Engineer: The site on this Bacillota lysine--tRNA ligase mixes greasy side chains, charged groups and strand backbone, so a binder must make up for any hydrogen bonds to water that it displaces.

The target sequence is: MNSDVKDTFVKRSKVLSSIRKYLDSQGFMEVETPMLVSNAGGAAARPFETHFNALNEDLKLRISLELYLKRLIVGGMERVYEIGRVFRNEGLDTRHNPEFTLMELYQAYTDYHGMMDLTENLYRYVAKEVTGSEILTYGEHEMDLSKPFERITMVDAVKKYANVDFNEIHTAEEAKKLADEHHIEYEARHKKGDILNLFFEEYVEEHLIQPTFVMDHPV

The starting 67-residue minibinder is: DDDDDDDDVDIRLKFKDPNGKMPTLDLRVTENSNGFVFFSFSFFEFFKLLMVIIFSFDDDEEEEEEE

Computed backbone of the complex, before any changes:
Amino acid sequence: MNSDVKDTFVKRSKVLSSIRKYLDSQGFMEVETPMLVSNAGGAAARPFETHFNALNEDLKLRISLELYLKRLIVGGMERVYEIGRVFRNEGLDTRHNPEFTLMELYQAYTDYHGMMDLTENLYRYVAKEVTGSEILTYGEHEMDLSKPFERITMVDAVKKYANVDFNEIHTAEEAKKLADEHHIEYEARHKKGDILNLFFEEYVEEHLIQPTFVMDHPV
Amino acid sequence: DDDDDDDDVDIRLKFKDPNGKMPTLDLRVTENSNGFVFFSFSFFEFFKLLMVIIFSFDDDEEEEEEE
């Protein structure tokens, strides 16, 4: 029992160290940005608020790392990341900790293929450093990180696994009629994109044993 | 929340985990008006997601400082 808890702390430390080793090797600079801020942004969450007596100012604990990291990119840094605590004053109904560790990474002069490559290689590196293998086994599943991760649009994934082409569906009413035929429940306010996402959850997610980049999510 | 239709790309890394939740990693691509392409992504609890895959975490377990 206590050895399992200790092993978890050791492995978490190895994960963090491995992330830093990899990102440093790719030319990224780790930065540390303020936790106490005047404006808490970069996410949709309620901040914790506090008061700075010396200046008689109300301050907030940050809810994300985004605002300051973007300032550094605009200011001329090309590759930055931060690993730090963020604080969100949310209700207890979600069983989330009000504080947690977040990593954010920003790179100028790349594209979405470059970011997928970076992410894929990061996972591969960390798995090998922490476990000794790029092949992970848990329960009855095997995950092979050594192979390129599949890259597929949400529309194409639903076409592949549900045999439904959402490019041929033009209205929310058409999508809802199709959902009725598939016994998929939706809300009256849902749009075509919401229905597409419901088909993805129903038919696609169970098949994604290997890591898969899913592109073009509906907004 | 007022996501405009300009050049944002939302890419998510998905895989099944042993605890029955599907971990999601959101990659966001933004393009600024000066012609630079900023790629940013936020690994929401990235080390928790990796630990779930590798070590089958119990997400109800409290963390303790080692004595």
């Amino acid at each position: 029992m206590n050895s399992d808890v200790k092993d978890t702390f050791v492995k978490r430390s190895k994960v963090l160290s491995s992330i830093r080793k990899y990102l440093d090797s790719q030319g990224f600079m780790e930065v540390e940005t303020p936790m106490l801020v005047s404006n808490a942004g970069g996410a949709a969450a309620r901040p914790f608020e506090t008061h700075f007596n010396a200046l008689n100012e109300d301050l907030k604990l940050r809810i994300s790392l985004e605002l300051y990291l973007k300032r550094l990119i605009v200011g001329g840094m090309e590759r930055v990341y931060e690993i730090g605590r963020v604080f969100r004053n949310e209700g207890l109904d979600t069983r989330h900790n009000p504080e947690f560790t977040l990593m954010e990474l920003y790179q100028a002069y790349t594209d979405y293929h470059g970011m997928m490559d970076l992410t894929e290689n990061l996972y591969r590196y960390v798995a090998k450093e922490v476990t000794g293998s790029e092949i992970l086994t848990y329960g009855e599943h095997e995950m092979d990180l050594s192979k390129p991760f599949e890259r597929i649009t949400m529309v194409d994934a639903v076409k592949k696994y549900a045999n439904v082409d959402f490019n041929e569906i033009h209205t929310a009413e058409e999508a809802k009629k199709l959902a009725d035929e598939h016994h998929i429940e939706y809300e009256a306010r849902h749009k075509k994109g919401d229905i597409l996402n419901l088909f993805f959850e129903e038919y696609v997610e169970e098949h994604l044993i290997q890591p898969t980049f899913v592109m073009d999510h509906p907004v | 929340d007022d996501d405009d239709d300009d050049d944002d790309v939302d890419i998510r890394l998905k895989f099944k985990d042993p605890n029955g939740k599907m971990p999601t990693l959101d990659l966001r691509v933004t393009e600024n008006s000066n012609g630079f392409v900023f790629f940013s992504f936020s690994f929401f609890e990235f080390f928790k997601l990796l630990m779930v895959i590798i070590f089958s975490f119990d997400d109800d377990e409290e963390e303790e400082e080692e004595e």

Analyst: Every binding verdict here is computed from a predicted structure; nothing is measured. The starting design, our first template, has no reliable placement on the target.

Engineer: Then binder L27, in the second strand, has no known partners. Is binding preserved in the L27M mutant?

Analyst: Yes, the prediction is essentially unchanged. The mutant also lacks a dependable pose, so we learn little about methionine here. The template stays.

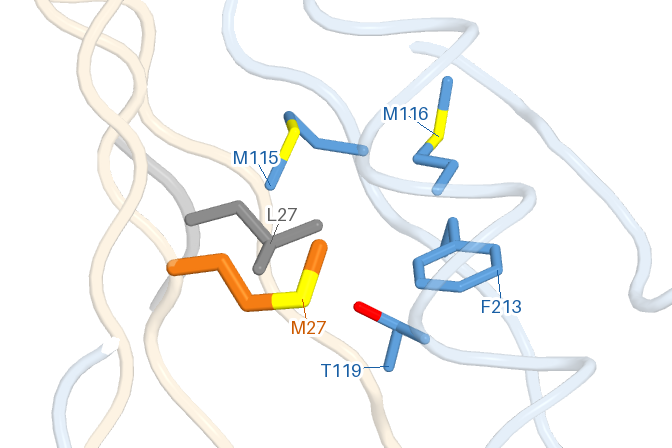
L27M near target M115, M116, T119 and F213, with the old side chain gray, the new one orange and target residues blue. In every panel, a dashed line is a polar contact in that particular model; the text goes by what most predictions agree on, which may be fewer bonds.

Engineer: Binder L13, in the first strand, likewise has no assignable contacts. Which binds more strongly, L13I or the template?

Analyst: The template is predicted to, so we keep it. Isoleucine branches closer to the backbone, but with neither design reliably placed, contacts cannot explain the drop.

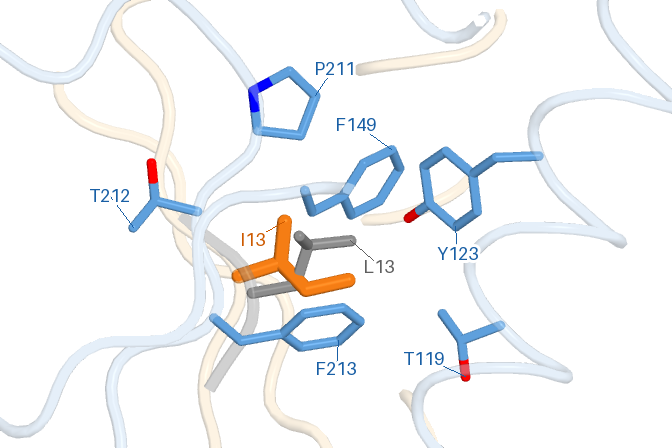
L13I near target Y123, F149, P211 and F213.

Engineer: Does F39M, at an equally unplaced position in the binder's third strand, disrupt association?

Analyst: No, predicted association is promoted, and a credible pose appears. M39 makes a backbone hydrogen bond with target L105 and rests against L105 and M115. A flexible hydrophobic chain may let the strands pair where a rigid ring does not. This mutant becomes the template.

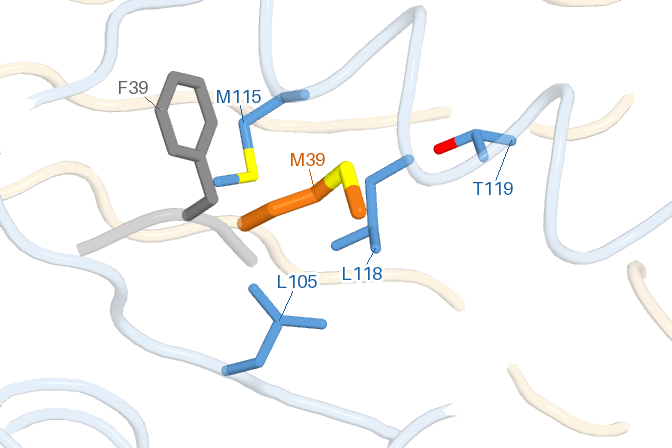
F39M near target L105, M115, L118 and T119.

Engineer: Binder L27 now lies against target T119 and F213. Would moving to L27F improve our hit?

Analyst: No, it is a large predicted setback, and we keep leucine. The mutant cannot be placed with confidence, perhaps because the ring needs more room than this spot offers.

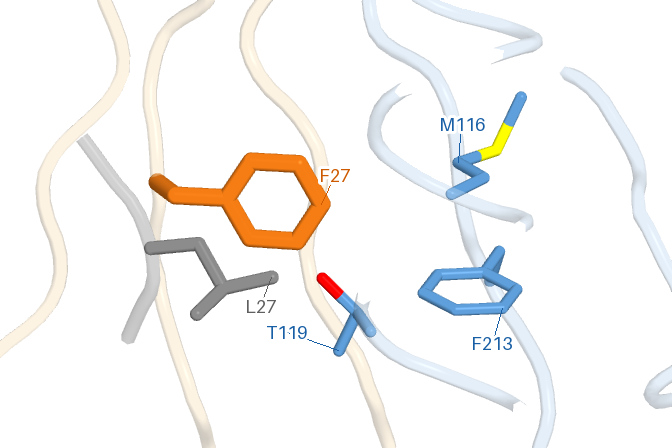
L27F near target M116, T119 and F213.

Engineer: Binder F41 touches target M103 and pairs with its backbone. F46, in the binder's helix, contacts target I19, L122 and Y123, with a backbone hydrogen bond to Y123. I only have budget for mutants that improve binding. Does F41K with F46M qualify?

Analyst: It doesn't; predicted binding falls sharply, and the template stands. No trustworthy pose remains. Lysine may bury a charge, and methionine may cover less hydrophobic surface, but their effects cannot be separated.

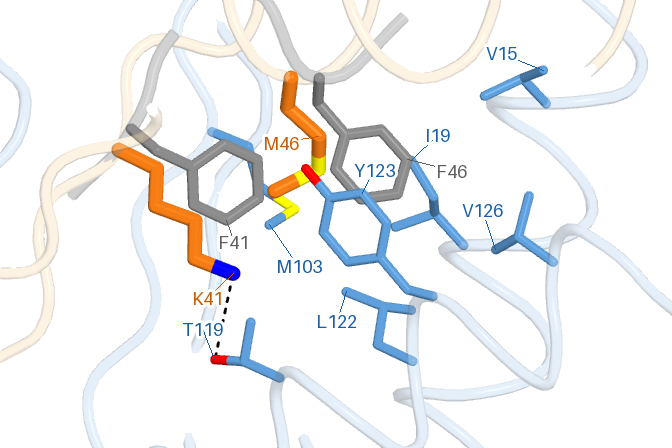
F41K and F46M near target I19, M103, L122 and Y123.

Engineer: Binder S40, in the third strand, touches and hydrogen-bonds to target E104. Does S40N favour binding or disfavour it?

Analyst: It disfavours it in the prediction, so serine stays. The placement becomes uncertain. Asparagine can also donate hydrogen bonds, so its extra size or different geometry may be the trouble.

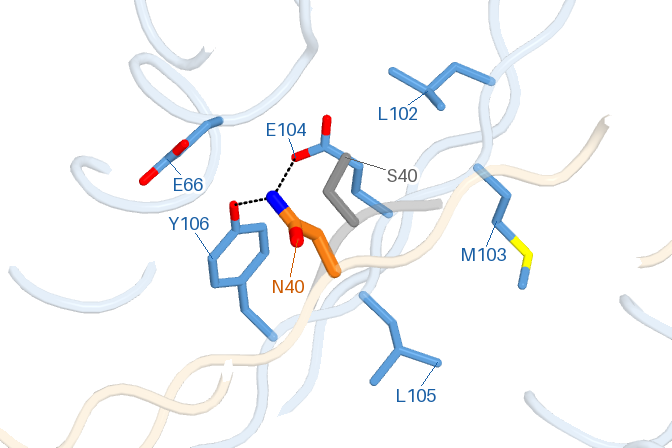
S40N near target E66, E104 and Y106.

Engineer: On the same strand, binder V37 pairs with the backbone of target Q107 and contacts T110, D111 and M115. Is binding preserved in V37Y?

Analyst: No, modelled binding is reduced, and the swap is dropped. Tyrosine keeps those partners except M115. Binder E31 also loses its contact with target D111 and its hydrogen bond to the Y112 backbone, while binder S40 loses its bond to target E104. The bulky ring probably nudges its neighbours out of position.

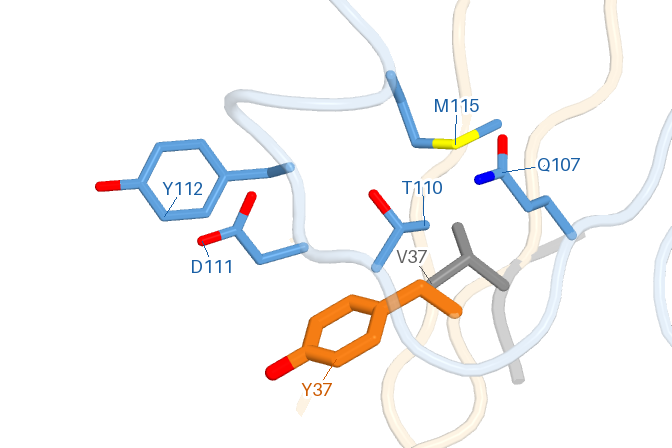
V37Y near target Q107, T110, D111 and M115.

Engineer: Binder L25, in the second strand, leans on target Y123. How does L25F rank against the template?

Analyst: The template is expected to bind far more strongly, and we retain it. The mutant has no convincing pose. Two aromatic rings can pack well together, but the space beside Y123 may not allow it.

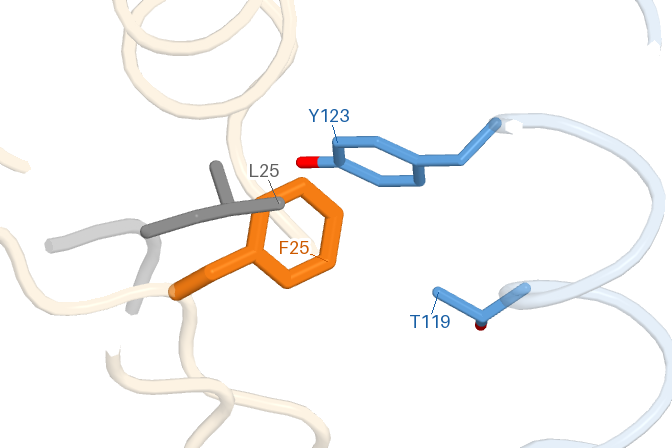
L25F near target T119 and Y123.

Engineer: Binder R12, in the first strand, shares a backbone hydrogen bond with target V214. Does reversing its charge with R12D disrupt association?

Analyst: No, computed association is greatly promoted, making this the template. D12 keeps the same backbone bond, and binder M39 actually loses its packing against target L105, so the contacts do not explain the gain. A shorter or negative side chain may suit the surroundings, but that is conjecture.

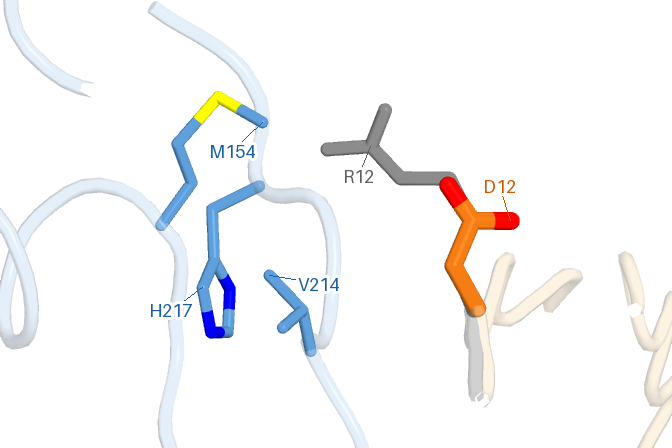
R12D near target M154, V214 and H217.

Engineer: Binder L13 now nestles among target Y123, F149, P211, T212 and F213. Would adopting L13T improve our hit?

Analyst: No, the prediction is a major setback, so leucine remains. The pose is no longer reliable. Smaller and polar, threonine probably underfills this largely hydrophobic pocket, and it branches near the backbone just as isoleucine does.

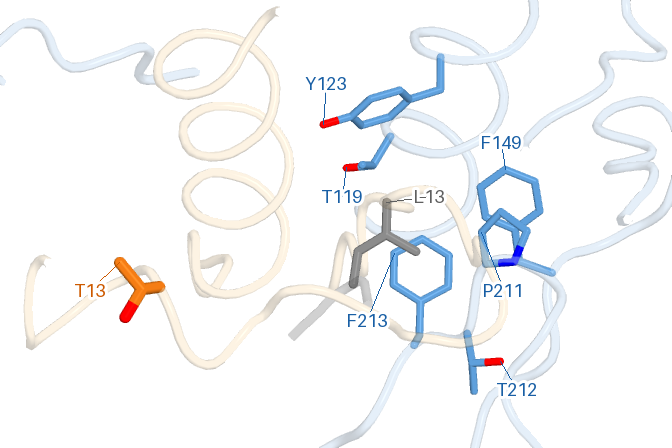
L13T near target Y123, F149, P211 and F213.

Engineer: Binder K16, in a loop, makes a backbone hydrogen bond with target L208, and binder L25 still meets target Y123. Does K16A with L25I earn a place in my budget?

Analyst: It doesn't; expected binding drops steeply, and neither swap is kept. The binder has no clear placement. Alanine could make the same backbone bond, so the cause may be the missing lysine side chain, the altered branching at position 25, or both.

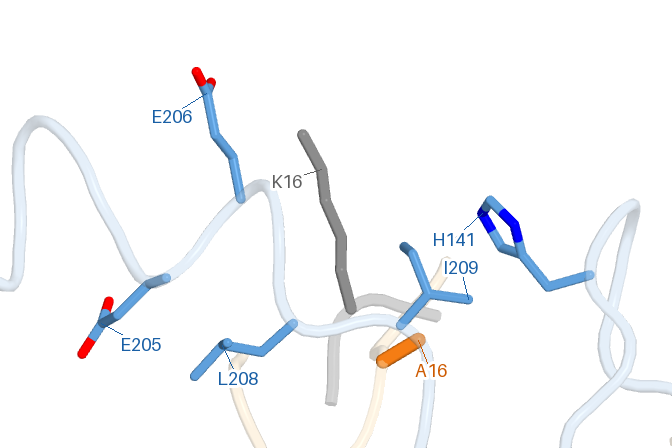
K16A near target E205, E206, L208 and I209.

Engineer: F55, in the binder's helix, sits against target K11. Does F55L favour binding or disfavour it?

Analyst: Neither, it seems from the prediction, and the template is unchanged. Leucine only grazes K11, and binder P18 loses contact with target G139. Those contacts apparently contribute little.

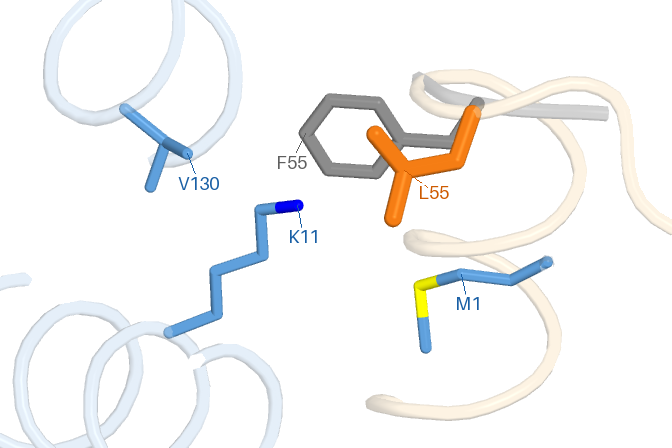
F55L near target M1, K11 and V130.

Engineer: Binder F36, in the third strand, covers target I73 and A108, while binder L25 contacts target Y123. Is binding preserved with L25D and F36M together?

Analyst: No, it is predicted to be greatly reduced, so we discard both. No dependable pose survives. Pressing a carboxylate against Y123 could be costly because it must shed water, though losing the F36 ring may matter too.

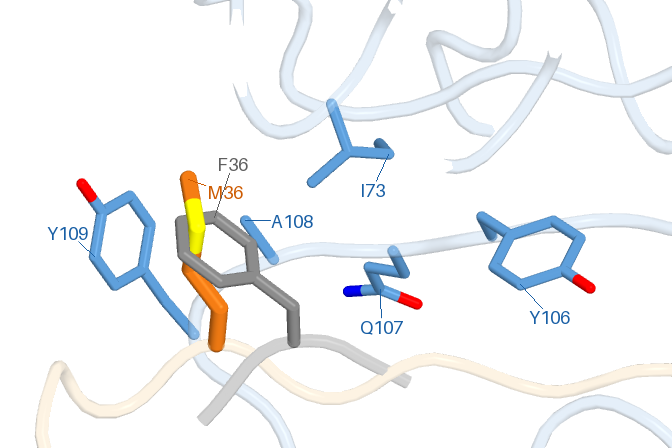
F36M near target I73, Y106, A108 and Y109.

Engineer: Binder L13 occupies the pocket by target Y123, F149 and F213, and binder S56, in a loop, hydrogen-bonds to the backbone of target G139. Rank L13Y plus S56D against the template.

Analyst: The template is far stronger in the prediction and stays. The mutant's placement is unresolved. Tyrosine may crowd the pocket, and aspartate cannot donate a hydrogen bond as the serine hydroxyl can; either could be responsible.

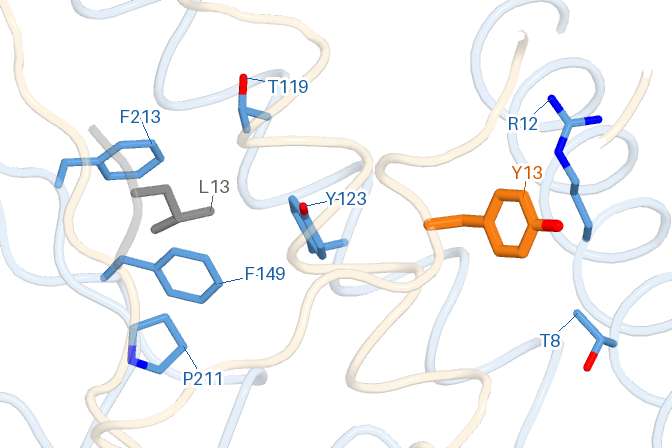
L13Y near target Y123, F149, P211 and F213.

Engineer: Binder V9, in the first strand, touches target Y112. Binder V37 still pairs with target Q107 and contacts T110, D111 and M115. Does V9Y with V37T disrupt association?

Analyst: No, modelled association is promoted, and both swaps enter the template. Y9 still meets Y112. T37 keeps valine's contacts and adds a hydrogen bond to the T110 backbone, while binder F15 gains contact with target P211. Threonine offers a hydroxyl at about valine's size, which may suit a spot where tyrosine seems too big. Still, neither swap can take the credit alone.

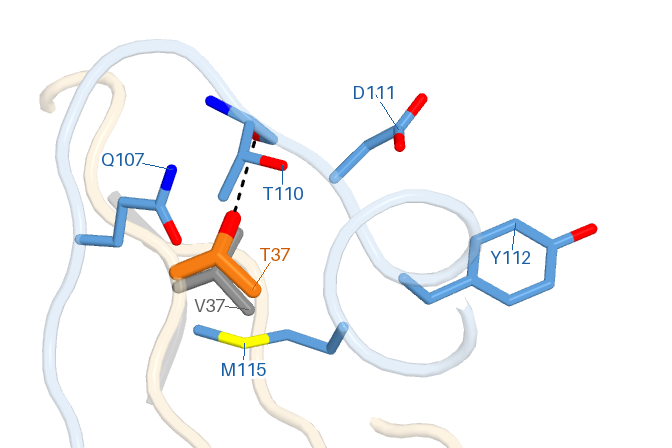
V37T near target Q107, T110, D111 and M115.

Engineer: Binder L13 retains target Y123, F149, P211, T212 and F213 as neighbours. Would replacing the template with L13W improve our hit?

Analyst: No, it is a severe computed setback, and we keep the template. The mutant has no credible placement. Tryptophan is hydrophobic but probably too large; taken with the other swaps here, it suggests the pocket selects for shape as well as greasiness.

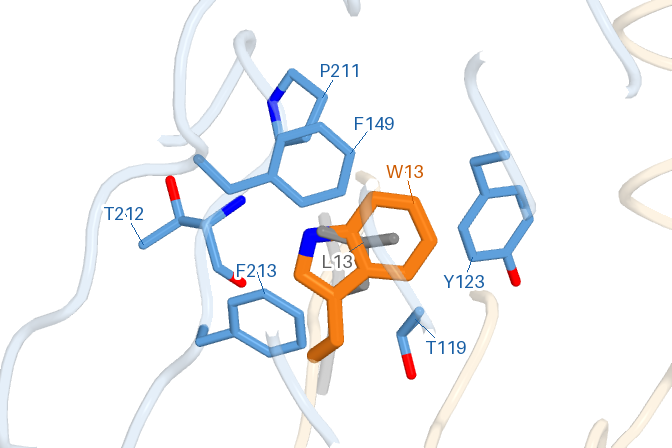
L13W near target Y123, F149, P211 and F213.

Engineer: Binder V29, in the second strand, contacts target Y112 and M115. With my budget limited to improvements, does V29I qualify?

Analyst: It doesn't; predicted binding is flat, so valine stays. Isoleucine keeps both partners, while binder I53 loses contact with target L145. The extra carbon seems to be tolerated without adding anything useful.

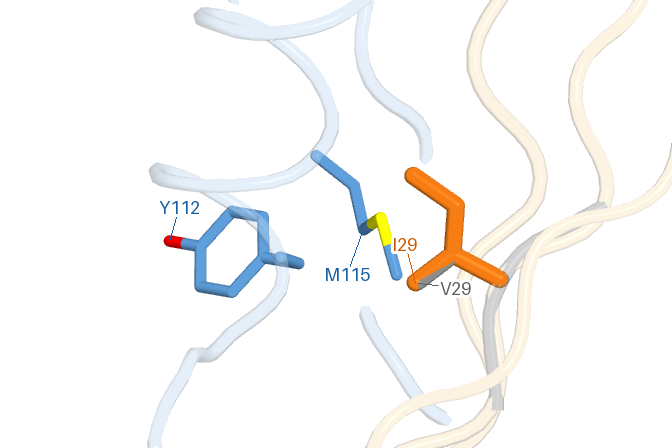
V29I near target Y112 and M115.

Engineer: Which design comes out best overall?

Analyst: The template carrying V9Y, R12D, V37T and F39M. It has a confidently modelled interface and is predicted to bind far better than the starting design.

Its sequence is: DDDDDDDDYDIDLKFKDPNGKMPTLDLRVTENSNGFTFMSFSFFEFFKLLMVIIFSFDDDEEEEEEE

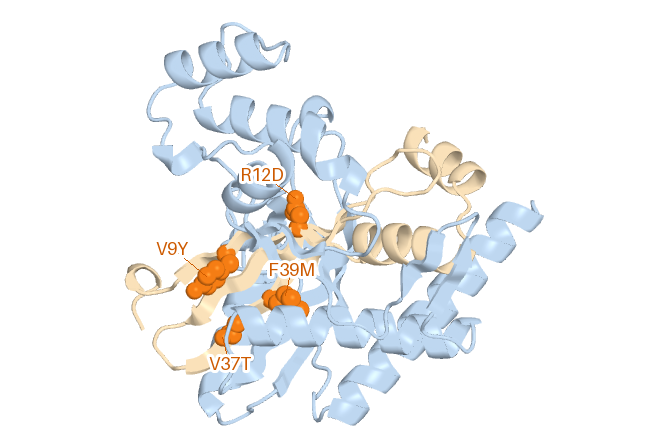
The final complex, with the target pale blue, the binder pale orange and the side chains changed by V9Y, R12D, V37T and F39M as orange spheres.

Engineer: So what does this target want from a binder?

Analyst: The predictions favour backbone pairing along two stretches of the target, with closely fitted hydrophobic side chains alongside. Binder D12, K14 and K16 pair with target V214, T212 and L208. Binder G35, T37, M39, F41 and F43 pair with alternating target residues from Y109 down to T101. The binder's helix adds F43, F46, F47 and L50 against the surface around target V15, I19 and Y123, though none of those is tested alone.

For side chains, they favour leucine at binder position 13, in the pocket by target F149 and F213, and leucine over phenylalanine at binder positions 25 and 27. They prefer flexible methionine at 39, small serine at 40 and aspartate over arginine at 12, the last for unclear reasons. Tyrosine at 9 and compact, hydrogen-bonding threonine at 37 are favoured as a pair. Positions 29 and 55 tolerate the conservative swaps tried.

They argue against large rings at binder positions 13, 25, 27 and 37, and against branching near the backbone at 13. Charges at 25 and 41 look risky too, although both come only in double mutants. Overall, the predictions reward side chains that fit the available space, and extra hydrophobic bulk often costs more than it brings.